Scientist: The target is the ASCH domain-containing protein from miscellaneous Crenarchaeota group-15 archaeon DG-45.

Target: MGLIFKKEHIELVLLGVKTQTRRRHKHRLKAGRIYDVKTSWTHRTGHKILITKVYTQRLRDITPEEAAKEGNYTIGEFVYVWMRINGEWNPNEFVVVYEFKVVTQPAHPVRLKGFLW

Starting minibinder: MTEKEYFFKKMPKILKEYGKYFTDEDYKEIFREPISQSRKGFKRFRRKARKVLKEKGISTANI

The two are predicted to dock like this:
């Protein structure tokens, strides 16, 4: 179980730049649990995220800080990206916000040359 | 060119060039109402953006 991201957003998620995603319908994801980063229904990237917060929000109430968490966007950039993905801008609709962080094993185990090194 | 393609060709150009002049309150006003992915939707976005720029004394001749 996990979240599907557009290719361009996966890089932002893995870099820790994107730490929120807004979805039009509630997924079965709960705060405090770890889920897959996916590219499709059938493809898991092998990367995982910890959901840290789940809340609902009227779409127009997105703040500048929240737009930054969506992918380092201004509000205007977020609206543009939202429309690219979802086909419209309906500011009065409610969305579910998933806040998360990447669950990372160290990209390299800490290996000083003198130990394993 | 489809209505969607027209919209996504035109809108980011304005955001890239003029986005620096918009405060958070300006963005909230520009996007207060629904926007369709169409030539009509772009023209509504452009009209609202021009209004804000004119209120700030910024030329809208290139929009």
């Amino acid at each position: 179980m996990g979240l599907i991201f557009k290719k361009e957003h996966i890089e932002l998620v893995l870099l820790g730049v994107k730490t929120q995603t807004r979805r039009r319908h509630k997924h079965r994801l709960k705060a405090g649990r770890i889920y897959d980063v996916k590219t499709s229904w059938t493809h898991r990237t092998g990367h995982k995220i910890l959901i840290t917060k789940v809340y609902t929000q009227r779409l127009r109430d997105i703040t500048p800080e929240e737009a930054a968490k969506e992918g380092n966007y201004t509000i205007g950039e977020f609206v543009y990206v939202w429309m690219r993905i979802n086909g419209e801008w309906n500011p009065n609709e409610f969305v579910v916000v998933y806040e998360f962080k990447v669950v990372t094993q160290p990209a390299h185990p800490v290996r000083l040359k003198g130990f394993l090194w | 060119m489809t209505e969607k393609e027209y919209f996504f060709k035109k809108m980011p150009k304005i955001l890239k060039e003029y986005g620096k002049y918009f405060t958070d309150e300006d963005y909230k006003e520009i996007f207060r109402e629904p926007i369709s992915q169409s030539r009509k939707g772009f023209k509504r976005f452009r009209r609202k953006a021009r209004k804000v720029l004119k209120e700030k004394g910024i030329s809208t001749a290139n929009i």

Colleague: All structures and shifts in binding here are computed predictions, unconfirmed by measurement.

Scientist: Binder Pro12, in helix 1, rests on target Tyr80, and loop residue Pro34 on target Pro91. Is binding gained or reduced with P12S and P34R?

Colleague: Neither; predicted binding is about unchanged, so the starting design remains the baseline. Ser12 still meets Tyr80, while Arg34 forms a salt bridge with target Glu88 and touches Asn90. Packing lost elsewhere may offset this.

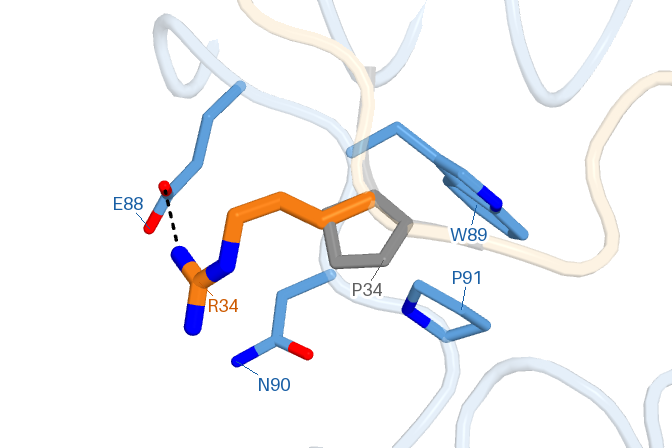
P34R near target Glu88, Trp89, Asn90 and Pro91, with the old side chain gray, the new orange and target residues blue. Throughout, dashed lines are the polar contacts of just the one model drawn; a bond that most other predictions lack is treated as absent in the text.

Scientist: Binder Met11, in helix 1, lies against target Met83. Does the M11F variant retain less affinity than the baseline?

Colleague: No, it is predicted to hold far more, and becomes the baseline. Phe11 settles against target Tyr80, probably because a rigid ring suits that aromatic surface.

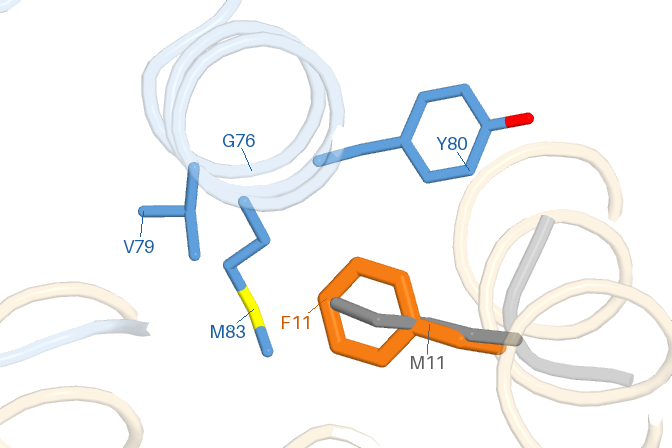
M11F near target Gly76, Val79, Tyr80 and Met83.

Scientist: In the same binder helix, Leu15 covers target Gly76. Does L15F bind less well?

Colleague: Yes, less well in the prediction. Phe15 still covers Gly76, so the contacts don't explain the drop.

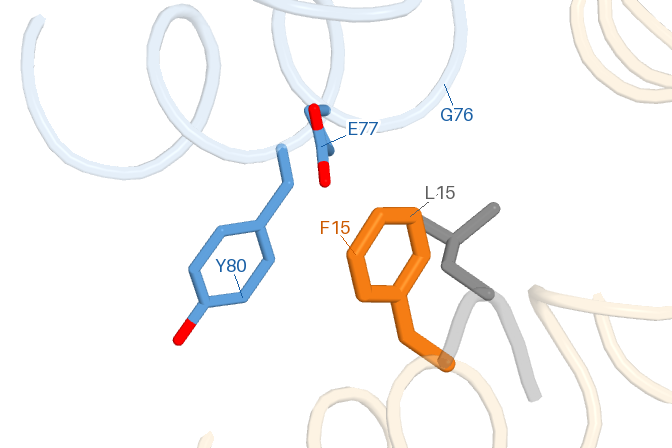
L15F near target Gly76, Glu77 and Tyr80.

Scientist: In the binder's loop, Arg32 grazes target Arg60 and Pro91, while Gln37 hydrogen-bonds to the target backbone at Met83 and Gly87. Do R32M and Q37H improve binding?

Colleague: No, modelled binding is worse. Met32 only brushes Pro91, and His37 keeps the bond to Gly87 alone. Losing the Met83 bond may matter, but neither change is isolated.

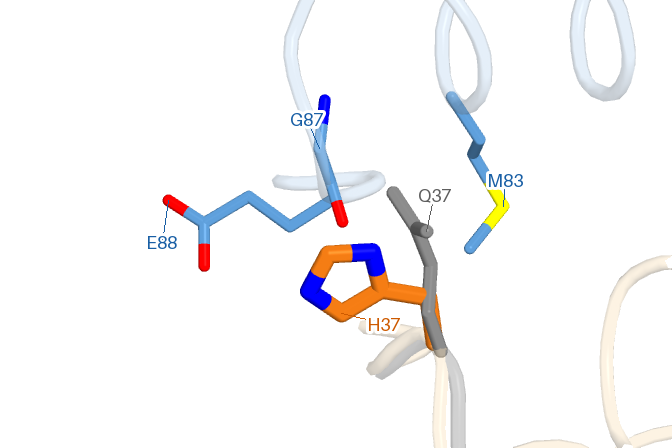
Q37H near target Met83, Gly87 and Glu88.

Scientist: Binder Lys28, in helix 2, has no consistent partner. After K28Y, does binding go down?

Colleague: No, it is predicted to stay about level, and the baseline stands. Tyr28 hydrogen-bonds to the backbone of target Ile62 and leans on Ile75, so added contacts need not pay off.

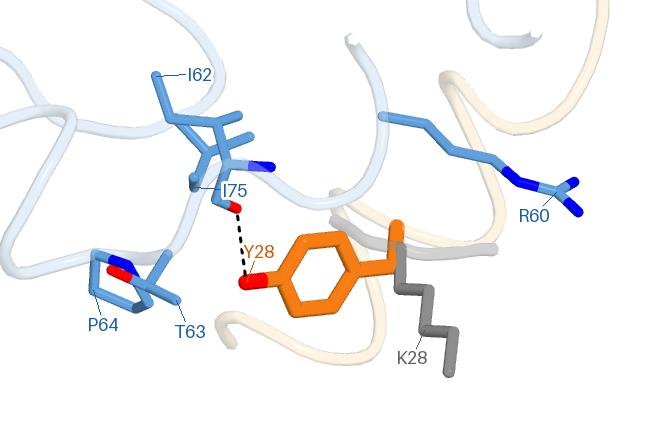
K28Y near target Ile62, Pro64 and Ile75.

Scientist: Binder Pro12 touches target Tyr80, and Tyr27, in helix 2, covers target Ile75 and Gly76. Is weaker binding expected with P12I and Y27E?

Colleague: Yes, far weaker binding is expected. Ile12 retains Tyr80 and Glu27 hydrogen-bonds to the backbone of Ile75 and Gly76, but binder Phe7 and Leu15 lose target Met83 and Gly76, respectively. A charge may replace the ring poorly on this nonpolar patch, though Ile12 could contribute.

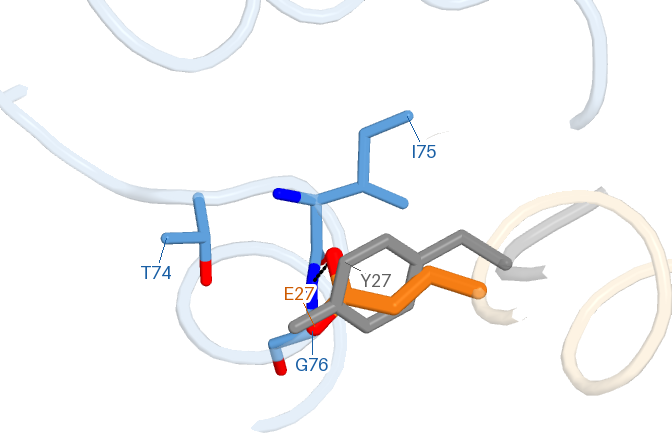
Y27E near target Thr74, Ile75 and Gly76.

Scientist: Binder Asp24, in helix 2, sits against target Pro64, and Arg32 skims target Arg60 and Pro91. Is binding gained or reduced with D24A and R32S?

Colleague: Gained, by prediction, and both join the baseline. The contacts stay the same. Perhaps alanine suits the nonpolar proline, or serine relieves repulsion from Arg60.

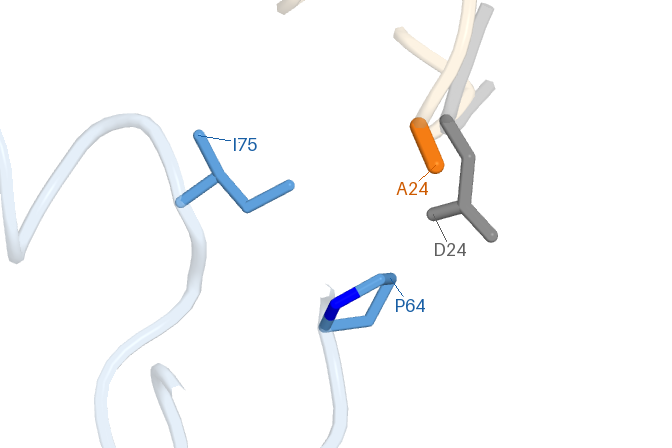
D24A near target Pro64 and Ile75.

Scientist: Binder Tyr27 lies over target Ile75 and Gly76. Does Y27W retain less affinity?

Colleague: No, computed affinity is about the same, so Tyr27 stays. Trp27 covers the same residues, suggesting either ring serves.

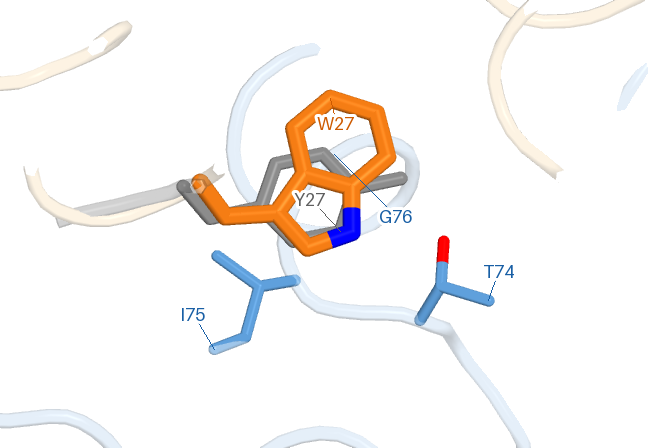
Y27W near target Thr74, Ile75 and Gly76.

Scientist: Y27S replaces that same tyrosine, and S32M the binder serine grazing target Arg60 and Pro91. Does this variant bind less well?

Colleague: Yes, it is predicted to. Ser27 keeps target Ile75 but loses Gly76, and Met32 only skims Pro91. Serine may be too small, although Met32 also appears in an earlier setback.

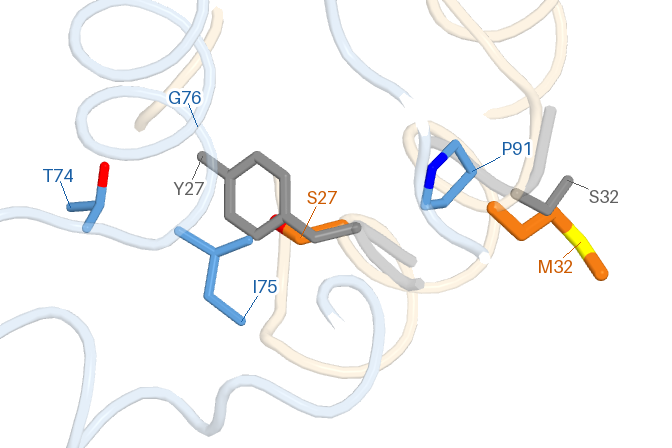
Y27S and S32M with target Thr74, Ile75, Gly76 and Pro91.

Scientist: Binder Phe7, in helix 1, touches target Met83. Phe31, in helix 2, nestles against target Gly76, Val79 and Trp89, with a backbone hydrogen bond to Trp89. Do F7L and F31Y improve binding?

Colleague: No, predicted binding is far worse. The binder cannot be placed reliably, so there are no contacts to explain why.

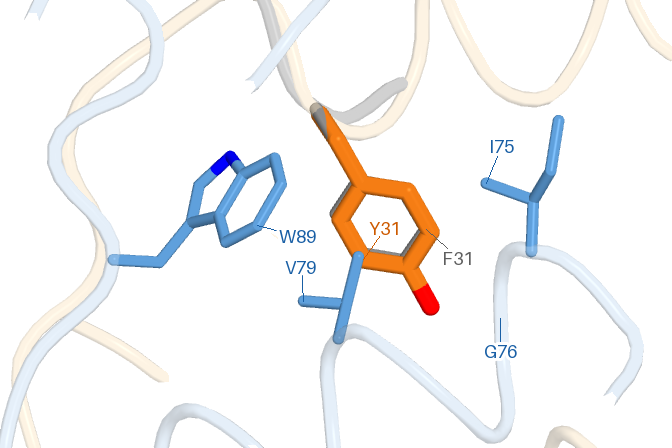
F31Y near target Ile75, Gly76, Val79 and Trp89.

Scientist: Now F31Y comes with Q37L, replacing the binder glutamine bonded to target Met83 and Gly87. Does binding go down?

Colleague: Yes, modelled binding goes down. Tyr31 keeps the old contacts and adds target Ile75, while Leu37 touches Met83 and Gly87 without hydrogen bonds. Binder Phe8 loses Met83 as Phe11 gains it. Burying a hydroxyl or losing those bonds could be responsible.

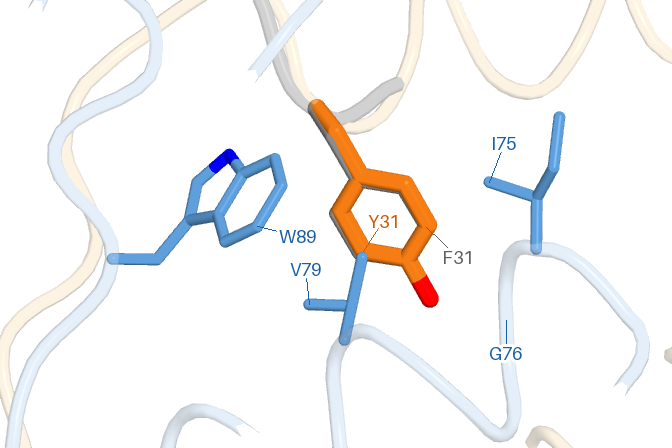
F31Y beside target Ile75, Gly76, Val79 and Trp89.

Scientist: Binder loop residue Glu33 hardly reaches target Trp89 and Pro91. Is weaker binding expected with E33F?

Colleague: No, comparable binding is expected, and Glu33 stays. Phe33 makes equally faint contact, probably too peripheral to matter.

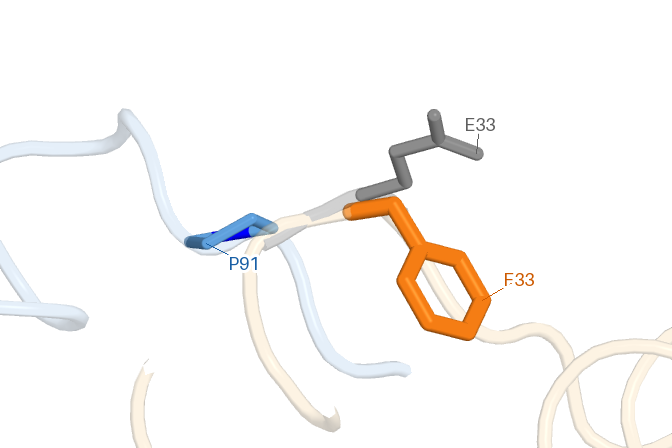
E33F near target Pro91.

Scientist: Binder Pro12 rests on target Tyr80, and Gln37 bonds to target Met83 and Gly87. Is binding gained or reduced with P12G and Q37P?

Colleague: A gain is predicted, and both enter the baseline. Gly12 only brushes Tyr80, while Pro37 lies against Met83 and Gly87 without the bonds. Binder Phe11 gains target Val79, and Leu15 gains target Tyr80. Glycine may let helix 1 settle closer, or proline may stiffen the loop.

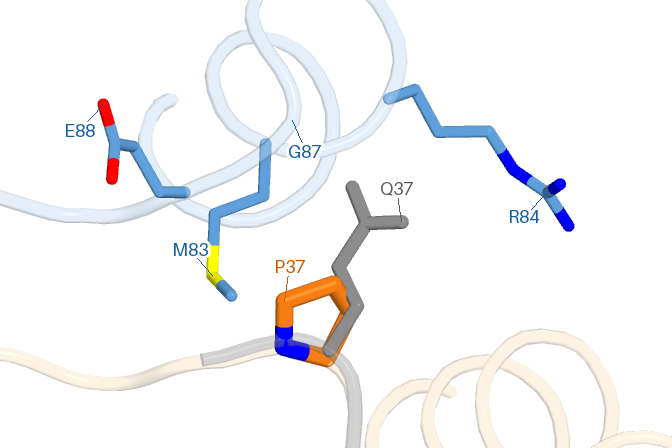
Q37P near target Met83, Arg84, Gly87 and Glu88.

Scientist: Binder Phe7 meets target Met83, and Phe11 meets target Val79 and Tyr80. Does the variant with F7Y and F11Y retain less affinity?

Colleague: Yes, far less is predicted. Tyr7 has no lasting contact, Tyr11 trades Val79 for Met83, and binder Pro37 loses target Met83 and Gly87. One or both hydroxyls probably suit this hydrophobic patch poorly.

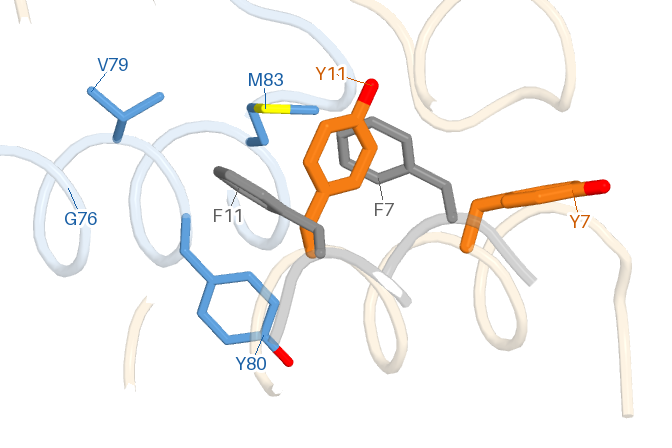
F7Y and F11Y near target Gly76, Val79, Tyr80 and Met83.

Scientist: Binder Tyr27 covers target Ile75 and Gly76. Loop residue Ile35 touches target Met83 and Trp89, bonding backbone to backbone with the latter. With Y27W and I35V, does the design bind less well?

Colleague: No, about as well by prediction, so the baseline holds. Both positions keep their contacts, plausibly because each keeps its chemical character.

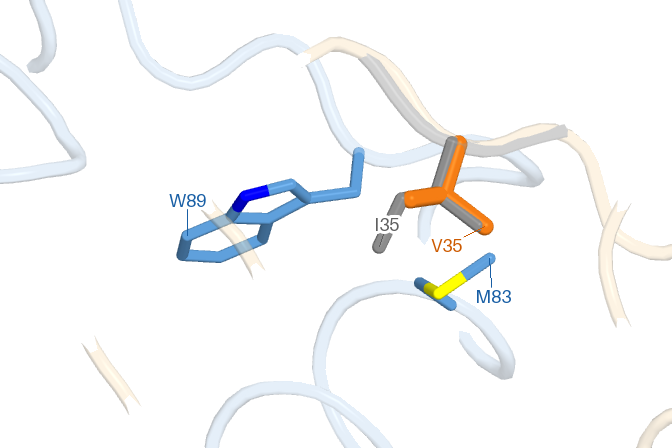
I35V near target Met83 and Trp89.

Scientist: In binder helix 1, Phe8 spans target Tyr80, Met83 and Arg84, and Leu15 touches target Gly76 and Tyr80. Do F8W and L15Y improve binding?

Colleague: No, computed binding is far worse. Trp8 keeps its partners, while Tyr15 leaves Tyr80 and hydrogen-bonds to target Thr74 and the Glu77 backbone. Binder Phe11, Phe31 and Pro37 all lose some packing, suggesting that added bulk disturbs the fit.

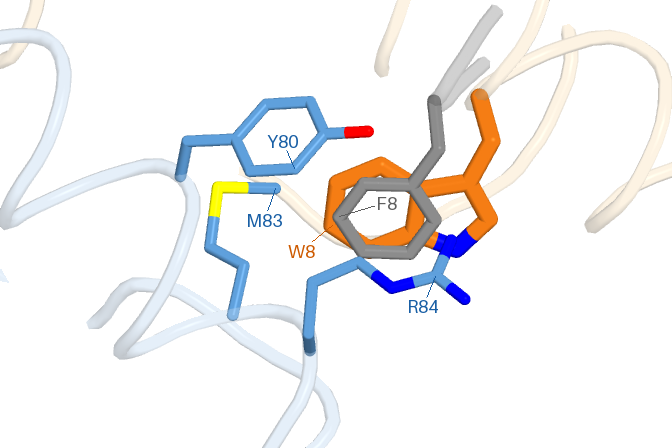
F8W near target Tyr80, Met83 and Arg84.

Scientist: Which design is best overall?

Colleague: The one carrying M11F, P12G, D24A, R32S and Q37P, predicted to bind far better than the start, with a confidently modelled interface.

Final design: MTEKEYFFKKFGKILKEYGKYFTAEDYKEIFSEPISPSRKGFKRFRRKARKVLKEKGISTANI

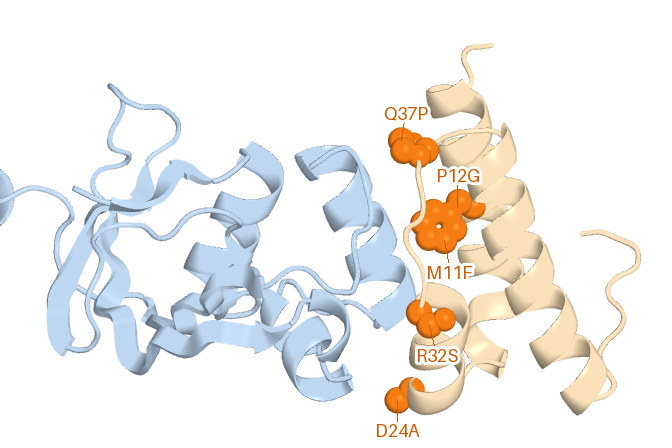
The final complex, with the target pale blue, the binder pale orange and changed side chains as orange spheres.

Scientist: What does this target want from a binder?

Colleague: The predictions favor nonpolar cover for the target's helical Ile75, Gly76, Val79, Tyr80 and Met83, plus its loop residue Trp89. The binder supplies phenylalanines at 7, 8, 11 and 31, with the clearest evidence for Phe11, along with leucine at 15 and tyrosine or tryptophan at 27. Isoleucine or valine at 35 keeps the backbone bond to target Trp89. Binder Ala24 with Ser32, and Gly12 with Pro37, are favored as pairs.

They disfavor an aromatic ring at binder position 15. Judging only from combined changes, they also argue against glutamate or serine at 27, methionine at 32, and hydroxyls or extra bulk on the phenylalanines. Close hydrophobic fit appears to matter more here than added hydrogen bonds.